Residue by residue: a small helical binder on a death domain from Elysia

The target, a death domain-containing protein from Elysia: MSDYQSQEFRAMVVKTAGKIEPDDLKNLKSLCKDCIGQRDLSKITSAIELFDEIEKKKKLNPNDVSFLIYLLEIGCKNGPMLLPDVQLYRNKWSSAQGLSEEKRQIAQYISNNLGRCWKNALRFTGLPDEQIDILVEDNPGKTQESIYKGFCKCFSDPTINASVENVLEALEKAGMKKLADEIKKCHYN
The starting binder, a minibinder of 65 residues: DDDDDEEVEALFREFVAARERVRNGDGEALEILRSLFNFRQWQRLQFRYMMLQLRRARRARRRRQ

Computed backbone of the complex, before any changes:
Amino acid sequence: MSDYQSQEFRAMVVKTAGKIEPDDLKNLKSLCKDCIGQRDLSKITSAIELFDEIEKKKKLNPNDVSFLIYLLEIGCKNGPMLLPDVQLYRNKWSSAQGLSEEKRQIAQYISNNLGRCWKNALRFTGLPDEQIDILVEDNPGKTQESIYKGFCKCFSDPTINASVENVLEALEKAGMKKLADEIKKCHYN
Amino acid sequence: DDDDDEEVEALFREFVAARERVRNGDGEALEILRSLFNFRQWQRLQFRYMMLQLRRARRARRRRQ
């Protein structure tokens, strides 16, 4: 991940937090009860503190802002006014990677829904074991990021050049038929 | 399994309708979204919605070409 992406991510989070009305904080904290313990929640008095905490809990990172979008859309009265800043960040960095938006959405969804079998799913897609090892080494303790980057590599690397069909077959071989079927319904219909 | 698919489709239609109302400034629709969905449900519905929008945009571009 580039230093520029990290800087723009931080700037987006700070800007977004500054626009959140104090009256919405109660609803935002309530939406975070599943990932932030009540003791830590009771200490949070601002949106920026809340966003820092969800980042520590791995619900927010530069490559996955979906939980932040959820919080803004569901927890804030002015959510529609806040979402463009987050979406602009996401779109800028998604487009810069040269991967189609459909494939990025699929990779992101897989990364949020794939469990222990993720290495096998990548192997069945065609990613060599040494590349999987590099993903783990580059993203220590960040399995979701390893999965996301792995499938993005499968889609974009010309020596692999995986199709969506190849990925769905790999998910099935890895024991994730329900996930594969769900993606298939969304992609082809 | 079939009942689950029907419930998901009904929930998806409700999700899309409520989002359109929120985009148009309807605060009551915001409360509906908040009461009906946890994050996992939202994430599944959001993925389906994004894929639908991408297909629609592709079809619209093909018609103009």

Where does this binder sit? On the target's side, the site is built mostly from helices. One part is nonpolar or aromatic, with L31, F67, I69, Y70 and I74. A second part, around Q105, I106, Y109 and C186, mixes nonpolar and polar groups. Acidic residues are scattered through it, namely E73, E101, E102 and E182, and there are basic ones too, K77 and K185. Death domains are small helical bundles that commonly work by binding other proteins.

And the binder? It has three helices. In helix 1, D5 pairs with target K185 and R19 with target E73. In helix 2, L30, L33 and R34 lie against target I74. Helix 3 does most of the work: F39 and W42 cover the target's F67, I69 and Y70, F47 and M51 reach I106 and C186, and L54 and R58 meet the acidic pair E101 and E102. Every structure and every binding effect discussed here is a model's prediction, and none of it is an experimental finding. We change the binder only, and we compare each design with the best one so far, which we call the parent.

How does the L54D mutation alter the interaction between binder and target? L54 is on helix 3 of the binder, where its nonpolar side chain lies against target E101 and E102. The interaction is predicted to be diminished, so the starting binder remains the parent. D54 still touches E102, but now one negative charge faces another, and that repulsion is the likely reason. Nearby, M51 picks up contacts with E102 and Q105 and gives up H187.

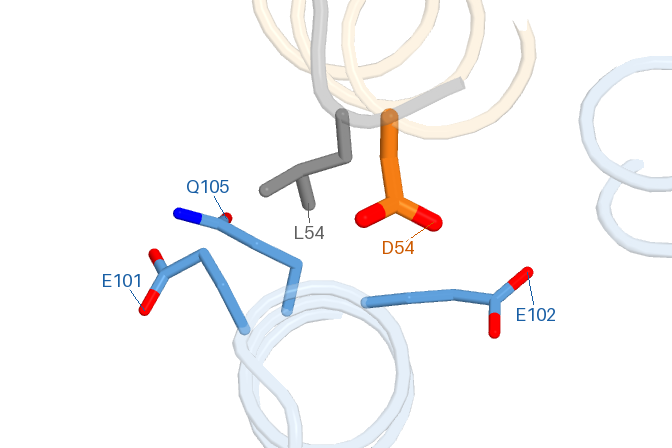
L54D on the binder, with the old side chain in gray, the new one in orange and target residues E101, E102 and Q105 in blue. Only one of the repeated predictions is pictured each time, with dashes for its possible hydrogen bonds; the description keeps to bonds found in a majority of the models.

Could you tell me whether R34L weakens or strengthens the binder's grip? R34, on helix 2, lies against target N27 and I74 and hydrogen-bonds to the backbone of I74. A leucine can't make that bond. Even so, the model says the grip strengthens, and R34L becomes part of the new parent. L34 now rests on target L31, and a nonpolar side chain meeting another is a plausible gain. The surroundings move as well: D4 takes over from D5 in pairing with K185, F15 reaches E73, L30 lets go of I74, and W42 lets go of S66.

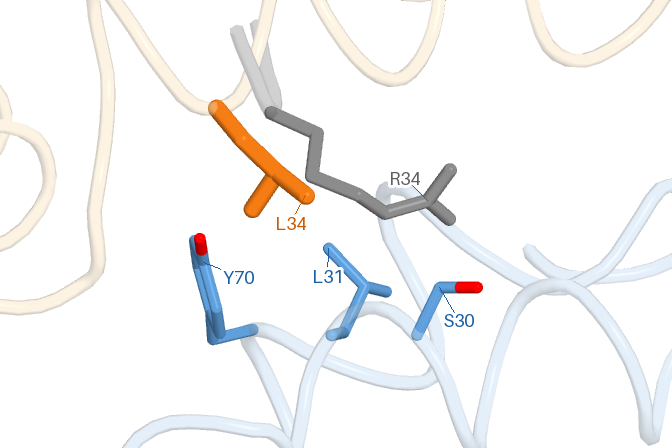
R34L on the binder, the old binder laid onto the new pose, with target residues S30, L31 and Y70.

Does a design with three mutations at once, D4E, F15Y and L54I, favour binding or disfavour it? On helix 1, D4 forms a salt bridge with target K185, and F15 lies against target E73 and I74. On helix 3, L54 covers E101 and E102. The prediction is that the trio favours binding, and all three mutations are carried forward. E4 keeps the salt bridge and I54 keeps both of its glutamates. Y15 stays on I74 and adds a hydrogen bond to E73, which a phenylalanine side chain can't form. W42 also gains a hydrogen bond to E73, and R44 settles on Y109, while R48 loses C186. The new polar contacts at E73 may be what helps, but the three mutations come together, so we can't say which one earns the improvement.

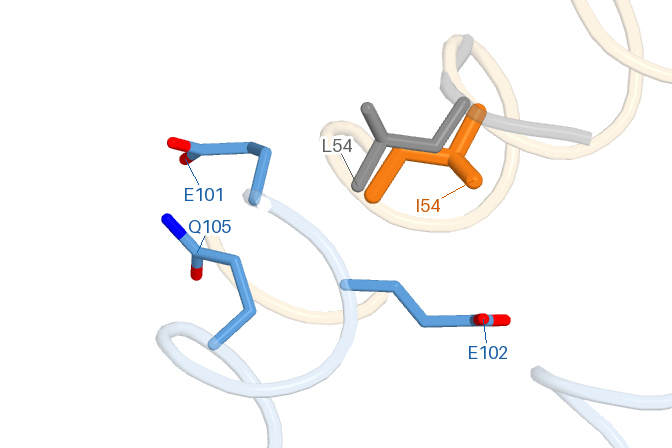
L54I on the binder, one of three mutations in this design, with target residues E101, E102 and Q105.

Does binding survive W42R intact? W42 is in helix 3, its broad aromatic ring against target I69 and Y70, with a hydrogen bond to E73. You might argue that an arginine, being positive, would like that glutamate even better. The prediction is no: binding weakens by a large margin, and the parent stands. The model can't place R42 with any confidence. The likely loss is the tryptophan's large aromatic surface, which an arginine doesn't replace.

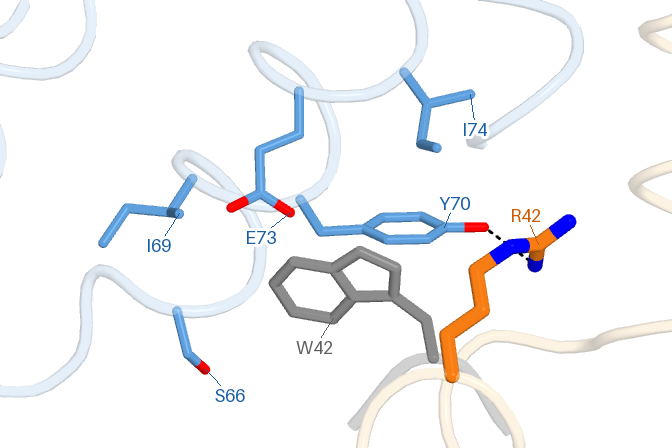
W42R on the binder, with target residues S66, I69, Y70, E73 and I74.

True or false: M50A strengthens binding to the target? M50, further along helix 3, touches only target Q105. False, by the model's estimate; binding is essentially unchanged, and the parent keeps its methionine. A50 still touches Q105. The shorter side chain probably costs little because the methionine has only that one partner to begin with.

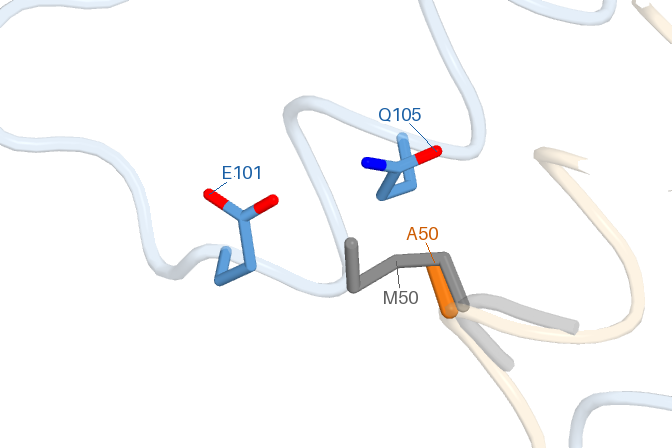
M50A on the binder, with target residues E101 and Q105.

What does R19K do to the interaction? R19, on helix 1, lies along target E73 and I74 and forms a salt bridge with E73. Lysine carries the same positive charge, so is this a harmless swap? The interaction is predicted to be greatly diminished, and the parent is kept. K19 does hold the salt bridge, but its packing against E73 and I74 is gone. Two neighbours, R23 and W42, also lose their hydrogen bonds to E73. It seems that charge alone isn't enough here, and that the arginine's larger polar group matters too.

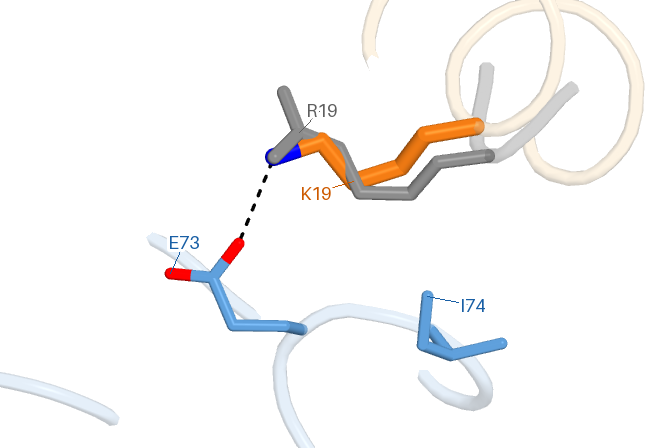
R19K on the binder, with target residues E73 and I74.

Would you expect N38V to weaken the grip or strengthen it? N38 sits in the loop before helix 3 and makes only marginal contact with target Y70. With so little at stake, one might guess that nothing happens. The model expects the grip to weaken severely, so N38 stays. It finds no reliable position for V38, and the contacts don't explain so large a drop. Perhaps this loop needs a polar side chain for its own sake, but that is a guess.

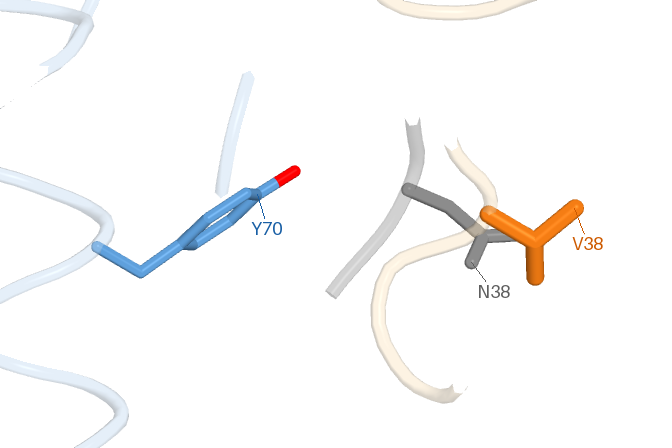
N38V on the binder, the variant laid onto the earlier design's pose, with target residue Y70.

Does R44K favour binding or disfavour it? R44, on helix 3, lies against target Y109 in the parent. Neither, the prediction says, and the arginine is kept. K44 still rests on Y109 and also forms a salt bridge with target E182. Compare this with position 19, where the same exchange is costly. Here either basic side chain seems to do, probably because both offer a positive charge near E182.

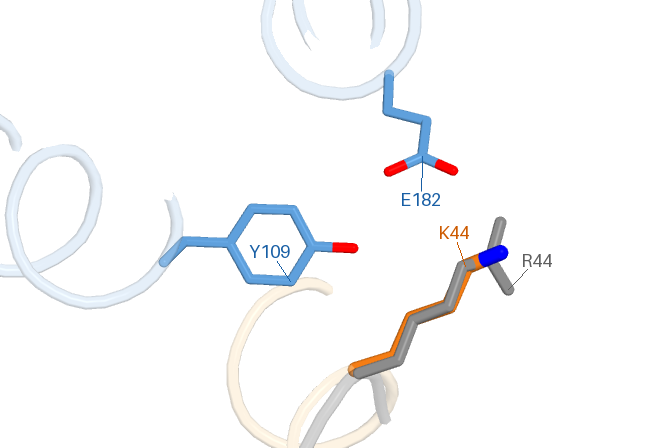
R44K on the binder, with target residues Y109 and E182.

Now another triple design: N38I, M50F and R58Y. Does binding come through intact? N38 has its marginal contact with target Y70, and M50 touches Q105. R58, near the end of helix 3, makes a salt bridge with target E102 and a hydrogen bond to the backbone of H187. No, binding is predicted to weaken greatly, and the parent is unchanged. None of the three new side chains can be placed confidently. Tyrosine has no positive charge to offer E102, which may contribute, and N38V on its own already scores badly at the first of these positions. Still, the design can't tell us how the blame divides.

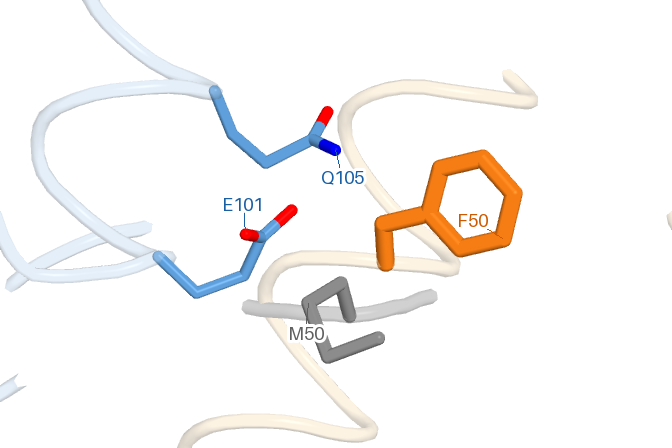
M50F on the binder, one of three mutations in this design, with target residues E101 and Q105.

True or false: L30K strengthens binding? L30, on helix 2, lies against target N27 and L31. False; binding is predicted to get much weaker, and L30 remains. K30 has only fleeting contact with N27 and K77. It trades a nonpolar side chain for a positive one close to a lysine of like charge, which is a reasonable explanation. L34 does gain I74 and W42 regains S66, but R44 loses Y109, and those gains evidently don't make up the difference.

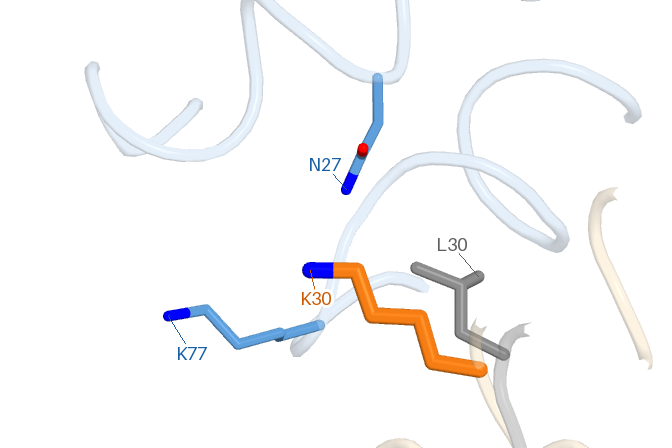
L30K on the binder, the old binder laid onto the new pose, with target residues N27 and K77.

How does M51W change things? M51, on helix 3, touches four target residues: E102, I106, C186 and H187. The model leaves the interaction essentially unaltered, so the methionine stays in the parent. W51 keeps E102, C186 and H187 but loses I106. F47 loses I106 as well, and I54 loses both E101 and E102. One large, mostly nonpolar side chain replaces another, which may be why the overall effect is so small despite the reshuffling.

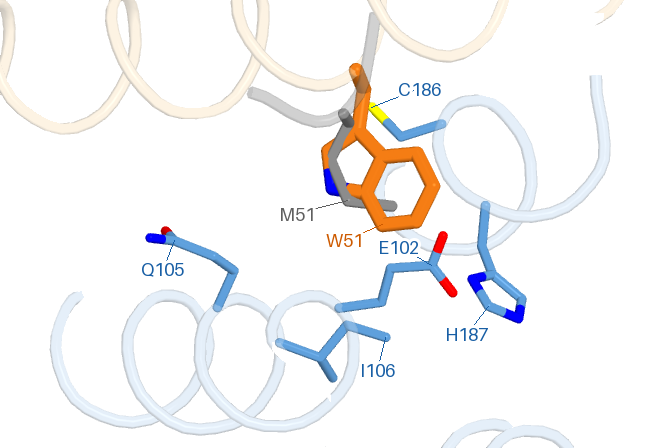
M51W on the binder, with target residues E102, Q105, I106, C186 and H187.

Could a design that combines R40E, W42R and M50A have a stronger grip, or is it weaker? All three are on helix 3. R40 has only slight contact with target N112 and N113, W42 covers I69 and Y70 and hydrogen-bonds to E73, and M50 touches Q105. The grip is predicted to be far weaker, and the parent stays as it is. E40 has no steady partner, R42 reaches Y70 alone, and A50 keeps Q105. Q43 and R44 find new contacts around Y109 and N113, but Y15 and R23 lose theirs with E73 and I74. Since W42R by itself is predicted to do great harm and M50A almost none, the lost tryptophan is the natural suspect. R40E is never tested alone, so its share is unknown.

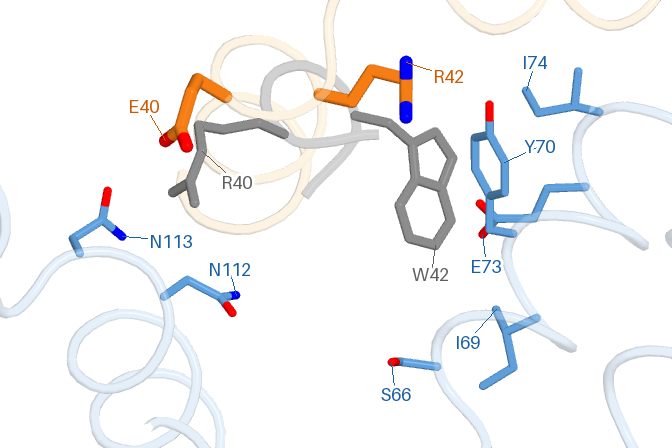
W42R and R40E on the binder, with target residues S66, I69, Y70, E73, I74, N112 and N113.

Does L33E favour binding? L33, on helix 2, has one target partner, I74. The prediction is that the mutation strongly disfavours binding, and L33 stays. E33 has no steady contact with the target, and the whole binder shifts in its pose. Y15 loses E73 and I74, and R19 loses its packing on E73. A charged side chain is a poor match for nonpolar I74, which probably starts the trouble.

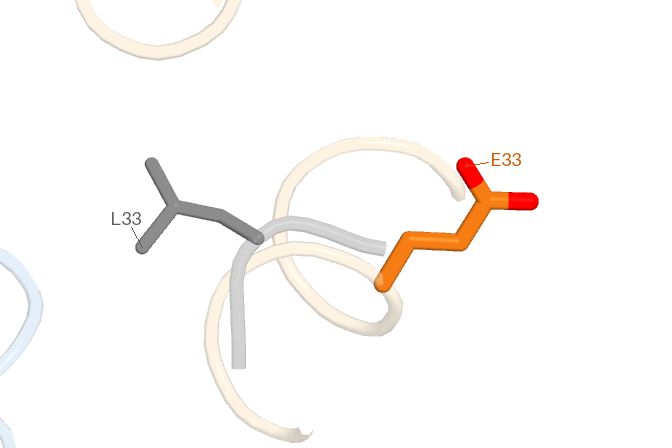
L33E on the binder, the old binder laid onto the new pose, with no target residue close enough to be drawn.

Does binding survive Q46I? Q46, on helix 3, just grazes target E73. Not intact: binding is predicted to weaken, and the glutamine is retained. I46 has no steady contact. R23 gains a salt bridge with E73 and R59 a hydrogen bond to the backbone of N189, yet Y15 and W42 both lose their hydrogen bonds to E73. A nonpolar side chain beside this glutamate offers it nothing polar, which may be part of the reason.

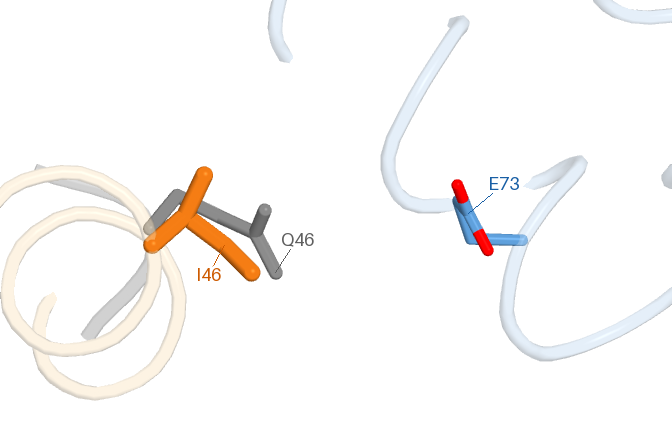
Q46I on the binder, with target residue E73.

True or false: L33V strengthens binding? We are back at the helix 2 position that lies against target I74, this time with a mutation that stays nonpolar. True, the model says; binding improves, and V33 enters the parent. V33 keeps its contact with I74, and V22 on helix 1 now reaches I74 too. A slightly smaller nonpolar side chain may let the neighbours fit better around that isoleucine.

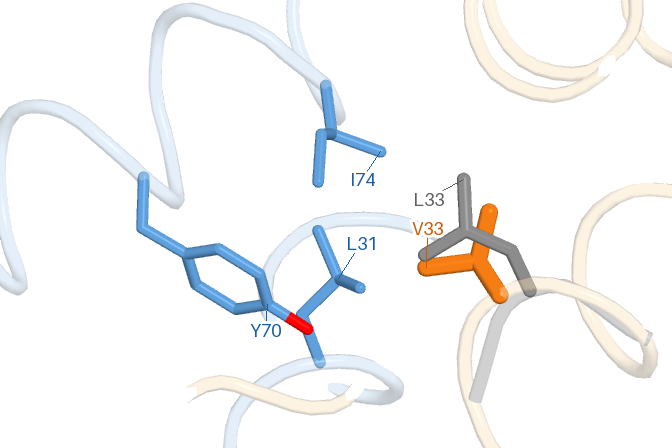
L33V on the binder, with target residues L31, Y70 and I74.

So which design comes out best? It is the one that carries D4E, F15Y, L33V, R34L and L54I, and it is predicted to bind far better than the starting binder.

The best design: DDDEDEEVEALFREYVAARERVRNGDGEALEIVLSLFNFRQWQRLQFRYMMLQIRRARRARRRRQ

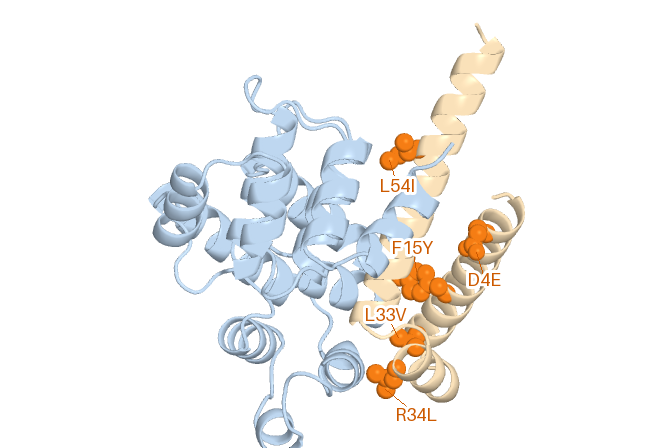
The whole final complex, with the target in pale blue, the binder in pale orange and the side chains that differ from the start as orange spheres.

What, then, does this target want from a binder? The predictions favor a nonpolar helix 2 facing L31 and I74: leucine at 30, valine at 33 and leucine at 34. A charge at 30 or 33 is best avoided. Around E73 they favor W42, whose aromatic surface also covers I69 and Y70, and R19, which lysine doesn't replace. Y15 fits there as well, though it is tested only alongside other mutations. Q46 is better left polar.

Beside E101 and E102, position 54 wants a nonpolar side chain and no negative charge. Isoleucine serves, though its advantage over leucine is never isolated. R58 pairs with E102 and is worth keeping, with the caution that it is changed only in company. Near E182, position 44 accepts arginine or lysine. An acidic residue at 4 suits K185, but whether glutamate beats aspartate there is unresolved.

Some positions are forgiving: 50 tolerates alanine, and 51 tolerates tryptophan. N38 is the reminder to be humble. It hardly touches the target, yet the predictions favor leaving it alone, and its contacts don't tell us why.